# Replacements in a minibinder against a bacterial acetyltransferase

The binder covered a surface of an acetyltransferase from Pseudomonadota made up of glycine-rich loops near the N-terminus, a neighbouring helix, and loops toward the C-terminus. This surface mixed exposed hydrophobic side chains with arginines and aspartates.

Target sequence: MPESDSKLLIVGAGGFGRTVAETVLAQGHYELVGFLDDGKPAGETVFGVPVLGDTGELGRGTLPAASAVVAIGNNVVRARLCEALRARGARLINVIHERACVSPSALLGEGVVIMGGAVLGTEARLGHGVIVNSGATVDHHAVVDDFGHIGAGSALAGGARVGARAWLRAGCVLGYGSDVEADQILPPGTVLGE

Starting binder, 81 residues: SEYKEATEKLADILTKASFGENEEEEDAYIQKLIESGEILTEEEYQRFLAFAEEVKKKYPGSTLMEIATRYVNYLEKLAAQ

Predicted structure:
């Protein structure tokens, strides 16, 4: 039954890491073997699952799982950790909450996290390592480039575009066809476009 | 280039801080590391402070994590030139 591909490592056991872990455990598609976390001692548990060590483990030994996901909100850090995992041969998996509404025509990269209540519309496109947080909407034909983070409750109207590593804090609204440049950080409640 | 080394130092600080339980804890850790004098040179620290002041003018209420993140991205662009 369990294979090496069914084992999952989560990087990050903080607030967001616990949210991702809860989703993984509820779905039962992976055997969550543990976390890497730079702020928690090895052996500490989160939902009964151990912290195995810190991110220094990415530079040594064999990873305890063939599959991984990075549950860190900061886009720069998430990108670096994803690269480190890929360099070790890990497969970056997508974690999609069962209460998310993902259009069958949406295109997803690897290592994507989509939380409960999120909506991805027709032909929406998400790059690698994108987070669509709780209750956020990425509407039809909208694009979020690699390592973008769409904060809780934010809404991208049709055709909106969010550049690489851009970070929309909670409750942002992008009007139709809006374009957020790479590396931008939009404060909570920012409204662009119409 | 000189921006490449500073970029890696700050990215390491961000990585270590990003495992906090909340933004307040993350900011406190960034503050501690940046002010320590052990990671950034005085010149790197002063450049960070100058950049932070410009960010605060444009985005009042920015967290230290946000400021440091913007700065890493800025330095990466400079290093790529």
């Amino acid at each position: 039954m369990p294979e090496s591909d069914s084992k999952l490592l989560i990087v990050g056991a903080g607030g967001f890491g616990r949210t991702v872990a809860e989703t993984v455990l509820a779905q039962g598609h992976y055997e969550l073997v543990g976390f890497l976390d730079d702020g928690k001692p090895a052996g500490e548990t989160v939902f009964g699952v151990p912290v195995l060590g810190d991110t220094g483990e990415l530079g040594r030994g064999t990873l305890p799982a063939a599959s991984a996901v990075v549950a860190i909100g900061n886009n720069v850090v998430r990108a670096r950790l994803c690269e480190a995992l890929r360099a070790r041969g890990a497969r970056l998996i997508n974690v999609i909450h069962e209460r998310a509404c993902v259009s069958p025509s949406a295109l997803l990269g690897e290592g994507v996290v989509i939380m409960g209540g999120a909506v991805l519309g027709t032909e929406a496109r998400l790059g690698h390592g994108v987070i669509v947080n709780s209750g956020a909407t990425v509407d039809h034909h909208a694009v979020v480039d690699d390592f973008g983070h769409i904060g809780a409750g934010s809404a991208l109207a049709g055709g909106a575009r969010v550049g690489a590593r851009a970070w929309l804090r909670a409750g942002c609204v992008l009007g139709y066809g809006s374009d957020v440049e790479a590396d931008q950080i939009l404060p909570p409640g920012t409204v662009l476009g119409e | 280039s000189e921006y490449k080394e500073a970029t890696e130092k700050l990215a390491d600080i961000l990585t270590k801080a990003s495992f906090g339980e909340n933004e307040e804890e993350e900011d406190a850790y960034i503050q501690k590391l940046i002010e320590s004098g052990e990671i950034l040179t005085e010149e790197e620290y002063q450049r960070f402070l100058a950049f932070a002041e410009e960010v605060k003018k444009k985005y009042p209420g920015s967290t230290l994590m946000e400021i440091a993140t913007r700065y890493v991205n800025y330095l990466e662009k400079l290093a790529a030139q």

All structures and outcomes here were computed by prediction, and none was measured at the bench. Each replacement was made in the binder and compared with the current lead, initially the starting design.

## Trial 1: Y59W

Y59W left predicted binding about unchanged. The loop tyrosine had hydrogen-bonded to target Q184 and rested against P187. Tryptophan only grazed Q184, but binder R70 gained a hydrogen bond to that residue, which may have compensated. The lead kept Y59.

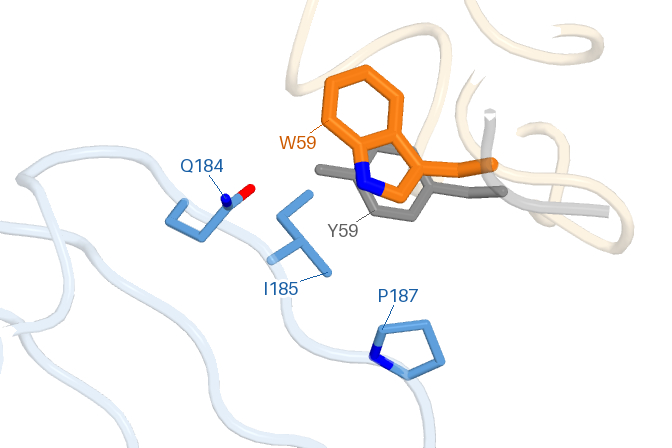
Y59W beside target Q184, I185 and P187, with the old side chain gray, the new one orange and target residues blue. Throughout, dashed lines are the polar contacts of just the one model drawn; the description keeps to bonds found in a majority of the models.

## Trial 2: R70I

R70I was predicted to diminish binding sharply. From helix 4, arginine had both packed against target I185 and hydrogen-bonded to its backbone. Isoleucine preserved the packing but has no side-chain donor, so the missing hydrogen bond was a likely cause.

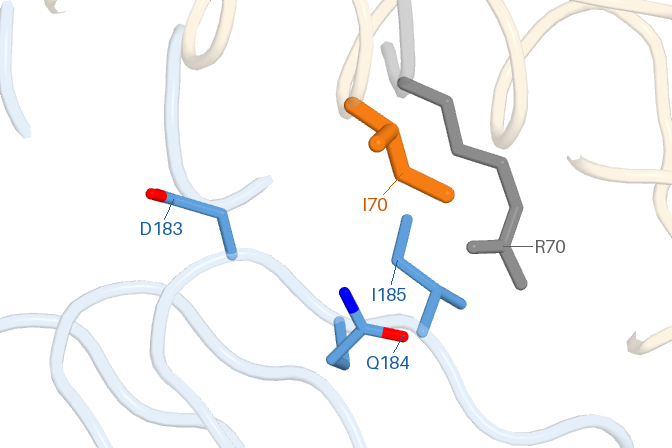
R70I with target D183, Q184 and I185.

## Trial 3: F19K

The predicted effect of F19K was strongly negative. This loop phenylalanine had nestled among target V11, G12, D37, D38, T55 and I72. Lysine touched only G39, and binder S18 lost contact with target V77. Despite the aspartates, the site appeared to favor nonpolar bulk over a positive charge.

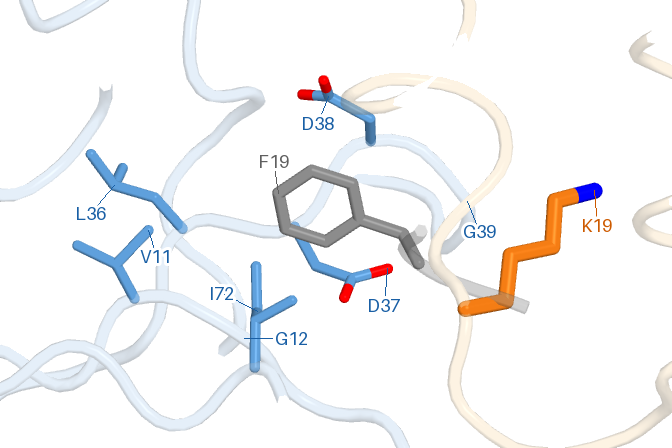
F19K among target V11, G12, L36, D37, D38, G39 and I72.

## Trial 4: E21L

E21L was inferior by the score. The glutamate, in the same loop as F19, had formed salt bridges with target R18 and K40. Leucine lay against G14 and R18, but this packing apparently could not make up for the lost charge pairing.

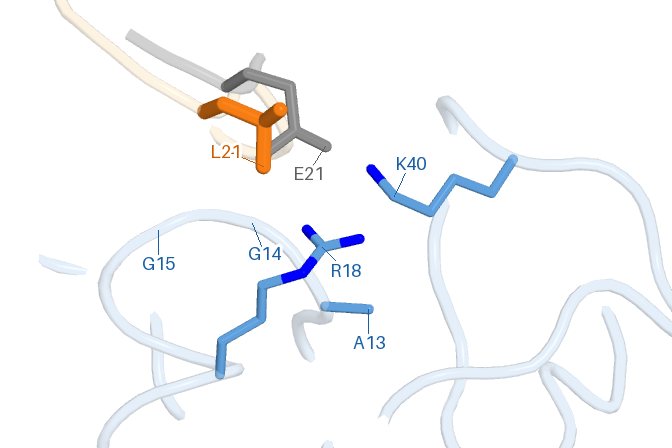
E21L near target A13, G14, G15, R18 and K40.

## Trial 5: E21M

E21M was also predicted to diminish binding. Methionine gave up the bridges to target R18 and K40 and found no stable contact in return, again suggesting that this basic patch needed an acidic partner.

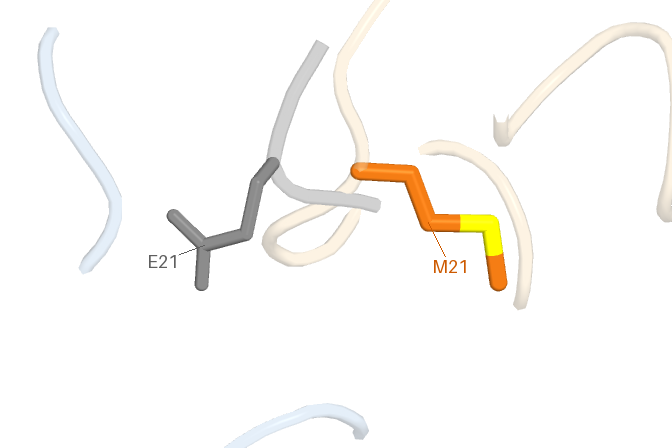
E21M with the old binder laid onto the new pose and no target residue near enough to draw.

## Trial 6: E66Y

By the score, E66Y was far inferior. In helix 4, glutamate had packed against target W167 and I185 while forming a salt bridge with R169. The tyrosine variant could not be placed reliably on the target, so lost charge and added bulk were only plausible explanations.

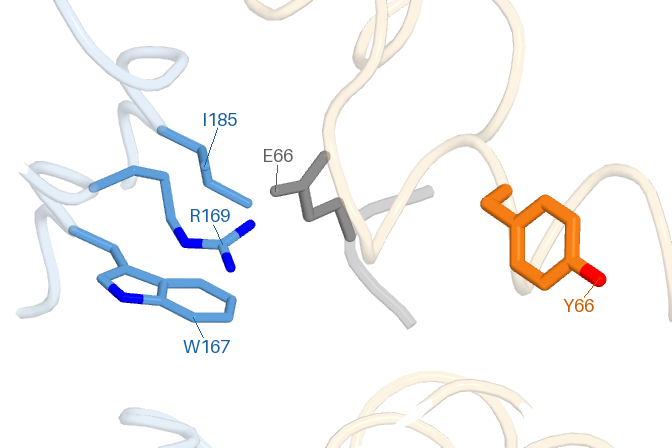
E66Y laid onto the earlier design's pose, with target W167, R169 and I185.

## Trial 7: E8R

The predicted effect of E8R was neutral. The helix 1 glutamate had paired with target R80, whereas arginine held no persistent contact. That salt bridge seemed dispensable, though the lead retained E8.

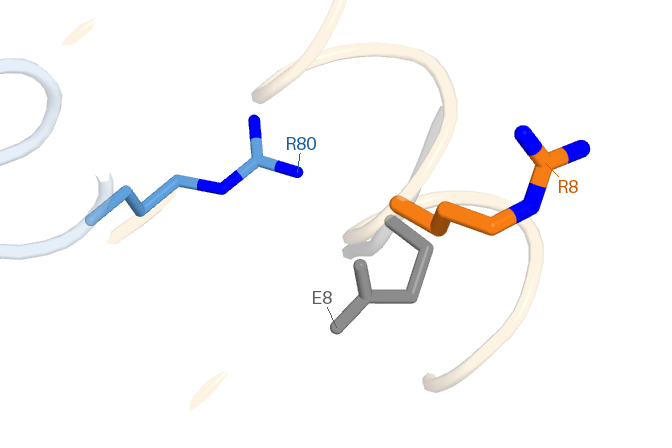
E8R beside target R80.

## Trial 8: E66W

E66W had a strongly negative predicted effect. Tryptophan removed the carboxylate that had paired with target R169 and put a large ring where glutamate had fitted against W167 and I185. As with tyrosine, the binding pose was too uncertain to interpret.

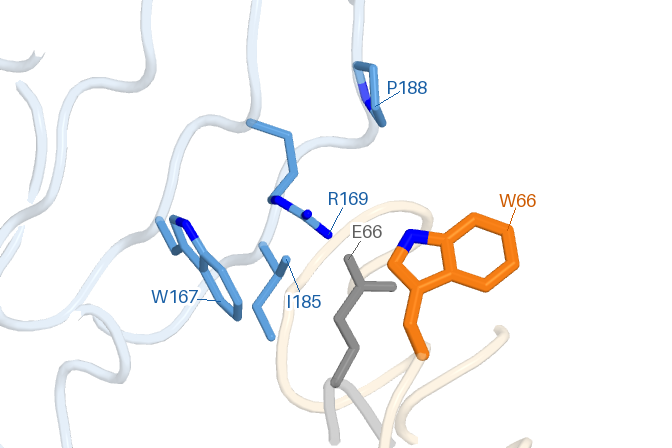
E66W laid onto the earlier design's pose, with target W167, R169, I185 and P188.

## Trial 9: E76L

E76L was about level with the current lead by the score. The helix 4 glutamate's salt bridge to target R80 disappeared, and leucine made no lasting contact. Binder T15 gained a hydrogen bond to R80, perhaps offsetting the loss. The replacement was not kept.

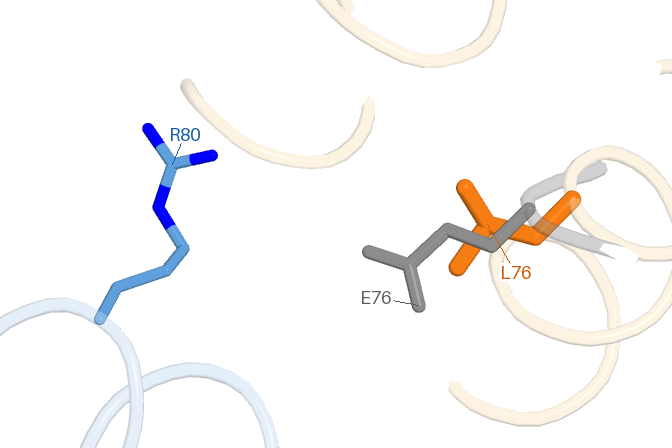
E76L beside target R80.

## Trial 10: A11K

A11K was predicted to boost binding. In helix 1, alanine had simply rested against target R80. Lysine packed against target V76, and its backbone hydrogen-bonded to R80. Binder T15 also gained a hydrogen bond to R80, and binder E66 added packing against R169.

The benefit probably came from lysine's long hydrocarbon stem and a closer overall fit, since its charge made no salt bridge. A11K became the current lead.

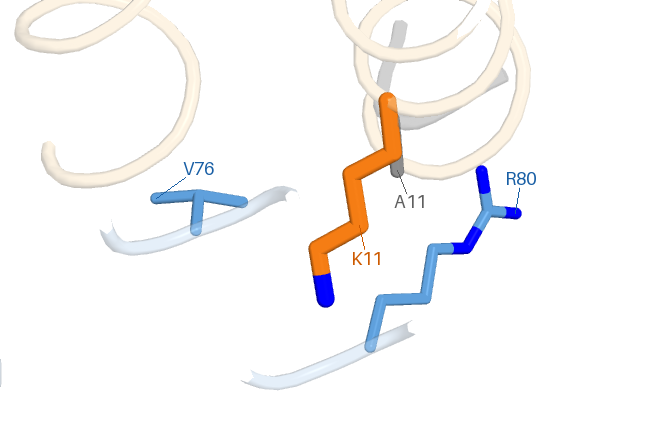
A11K with target V76 and R80.

## Trial 11: E66W

On the A11K background, E66W was predicted to diminish binding greatly. Glutamate had contacted target W167 and R169, with a salt bridge to the latter. Tryptophan spread across R169, I185, P187 and P188 without that bridge. Binder K11 also lost its backbone hydrogen bond to R80, and binder E21 its bridge to R18, suggesting that the ring disturbed distant parts of the interface.

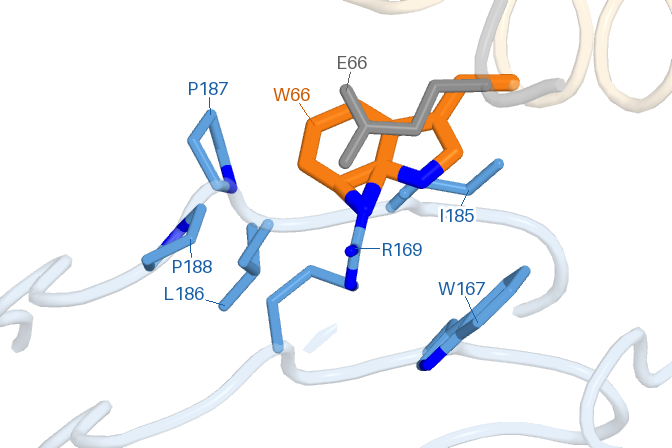
E66W among target W167, R169, I185, L186, P187 and P188.

## Trial 12: E21D

E21D made little difference to predicted binding. The shorter aspartate kept the loop's salt bridge to target K40 but lost the one to R18. Set against leucine and methionine, this suggested that negative charge mattered more than reach. The lead kept E21.

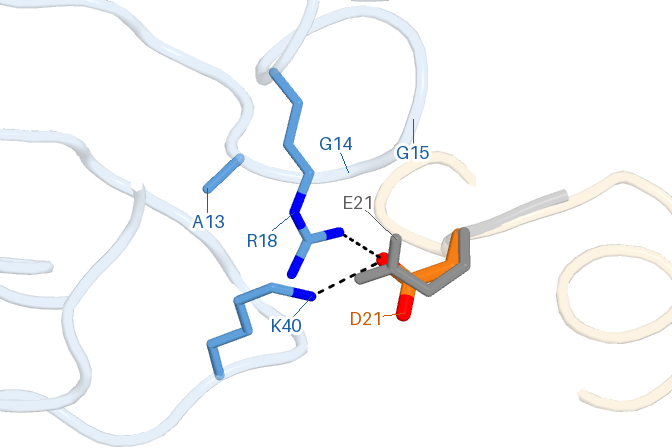
E21D near target A13, G14, G15, R18 and K40.

## Trial 13: D12N

By the score, D12N was comparable to the current lead. In helix 1, aspartate's salt bridge with target R80 became a hydrogen bond from asparagine, while binder E66 stopped packing against R169. A neutral polar partner seemed sufficient here, but D12 stayed.

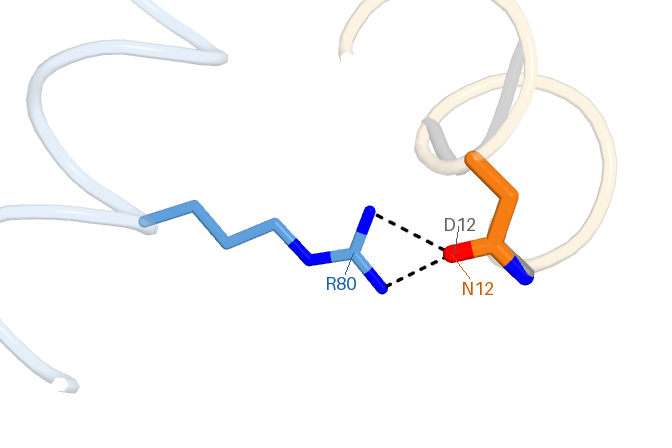
D12N beside target R80.

## Trial 14: R70L

The predicted effect of R70L was negative. Like isoleucine, leucine packed against target I185 but could not supply arginine's hydrogen bond to its backbone. Binder E66 also lost its packing against W167 and R169, so the arginine may have helped seat helix 4.

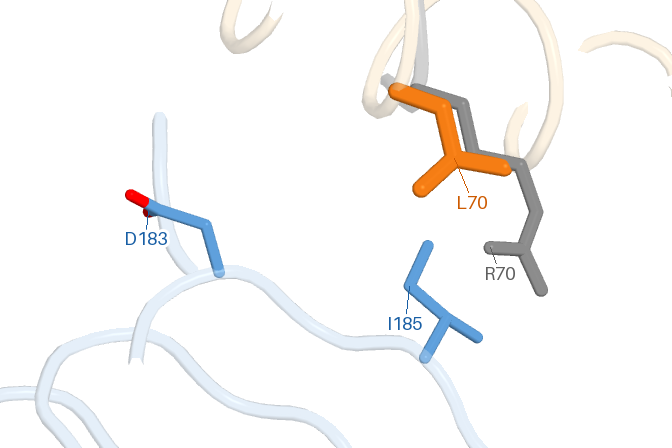
R70L with target D183 and I185.

## Trial 15: F19M

F19M left predicted binding essentially where it was. Methionine retained the loop's contacts with target G12, D37, D38 and I72, though not V11 or T55. Binder K11 gained packing against R80, and binder T15 against L81. Given the lysine result, hydrophobic character seemed more important than aromaticity. The lead kept F19.

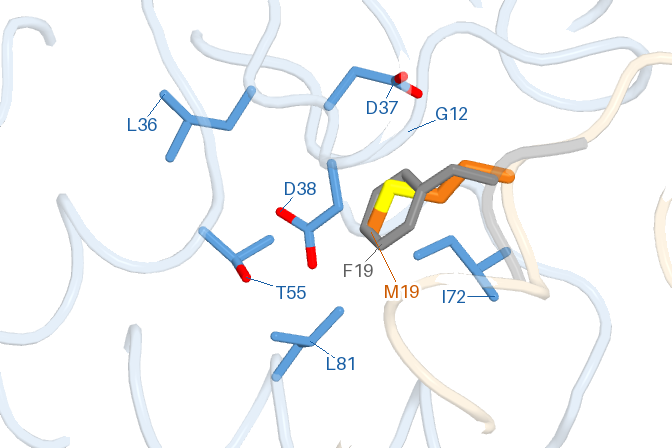
F19M among target G12, L36, D37, D38, T55, I72 and L81.

## Trial 16: E66H

E66H proved far inferior by the score, and its complex could not be modelled with confidence. Histidine is smaller than tyrosine or tryptophan, but it too lacks the negative charge that had engaged target R169 beside W167.

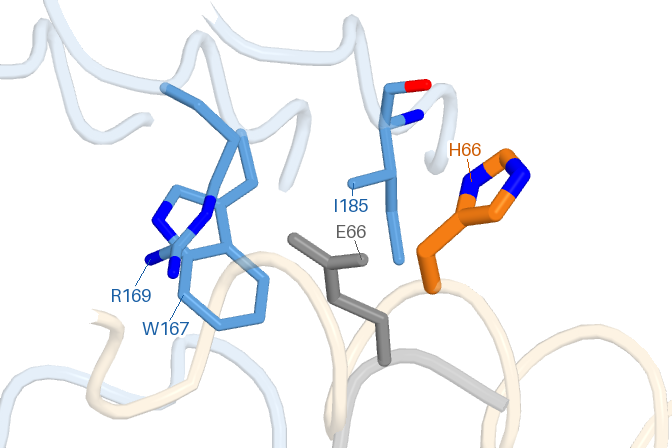
E66H laid onto the earlier design's pose, with target W167, R169 and I185.

## Trial 17: E66D

E66D was predicted to diminish binding, though less severely than the aromatic replacements. Aspartate kept the salt bridge to target R169 but packed against I185 instead of W167 and R169. Binder M65 lost contact with W167, and binder E21 lost its bridge to R18. Position 66 appeared to need glutamate's length as well as its charge.

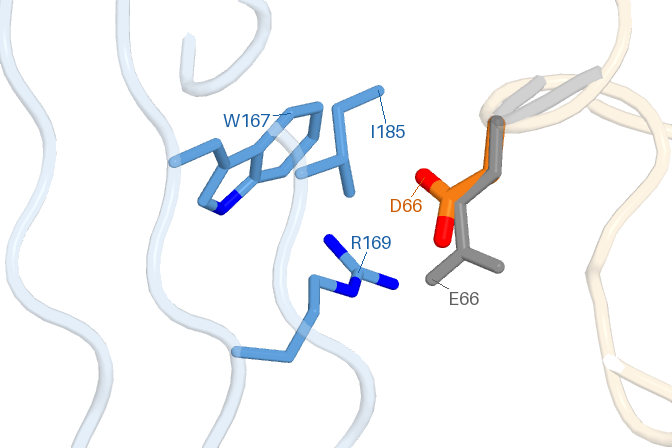
E66D with target W167, R169 and I185.

## Trial 18: N73Y

N73Y was superior by the score. In helix 4, asparagine had touched only target D183. Tyrosine kept that contact, extended onto target V76 and R165, and hydrogen-bonded to the R165 backbone. Binder V72 gained packing against target V76, and binder E76 formed a salt bridge with R165.

These gains apparently outweighed the loss of binder E66's packing against R169 and the proximity of binder K11 to the similarly charged R165. N73Y was carried forward.

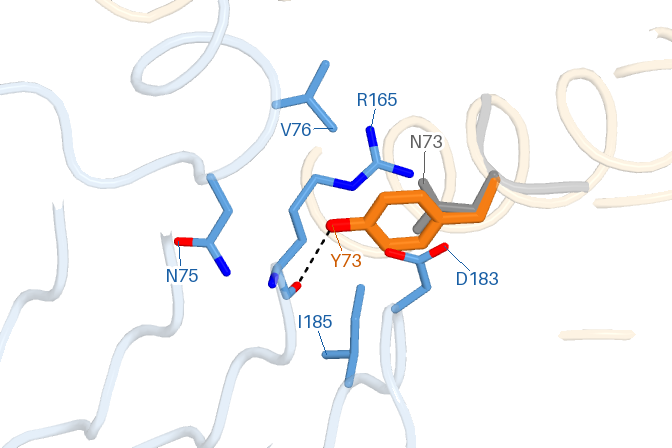
N73Y among target N75, V76, R165, D183 and I185.

## The final design

The best design overall was A11K/N73Y. It was far superior to the starting binder by the score, and its interface was predicted with confidence.

Final sequence: SEYKEATEKLKDILTKASFGENEEEEDAYIQKLIESGEILTEEEYQRFLAFAEEVKKKYPGSTLMEIATRYVYYLEKLAAQ

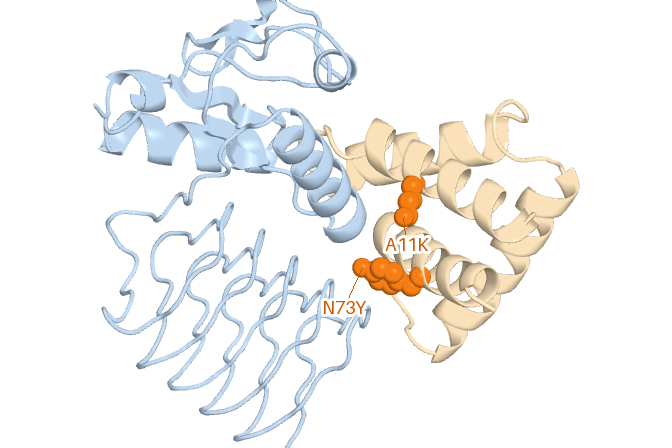
The final complex, with the target pale blue, the binder pale orange and the side chains that differ from the start as orange spheres.

## What the predictions favored for this target

Binder positions 19, 21, 66 and 70 appeared to carry the interface. The predictions favored a sizeable hydrophobic residue at 19, phenylalanine or methionine, against target G12, D37, D38 and I72. They favored either acid at 21, facing K40, but specifically glutamate at 66, between W167 and R169. At 70 they favored arginine, which could both pack against I185 and hydrogen-bond to its backbone.

The predicted gains came from longer side chains that reached target V76: lysine at binder position 11, and tyrosine at 73, which also engaged R165. Binder positions 8, 12, 59 and 76 each tolerated the replacement tried, so individual salt bridges to target R80 seemed to matter little.

The changes to avoid, as modelled, were lysine at 19, hydrophobic replacements at 21 or 70, and aromatic rings or the shorter aspartate at 66.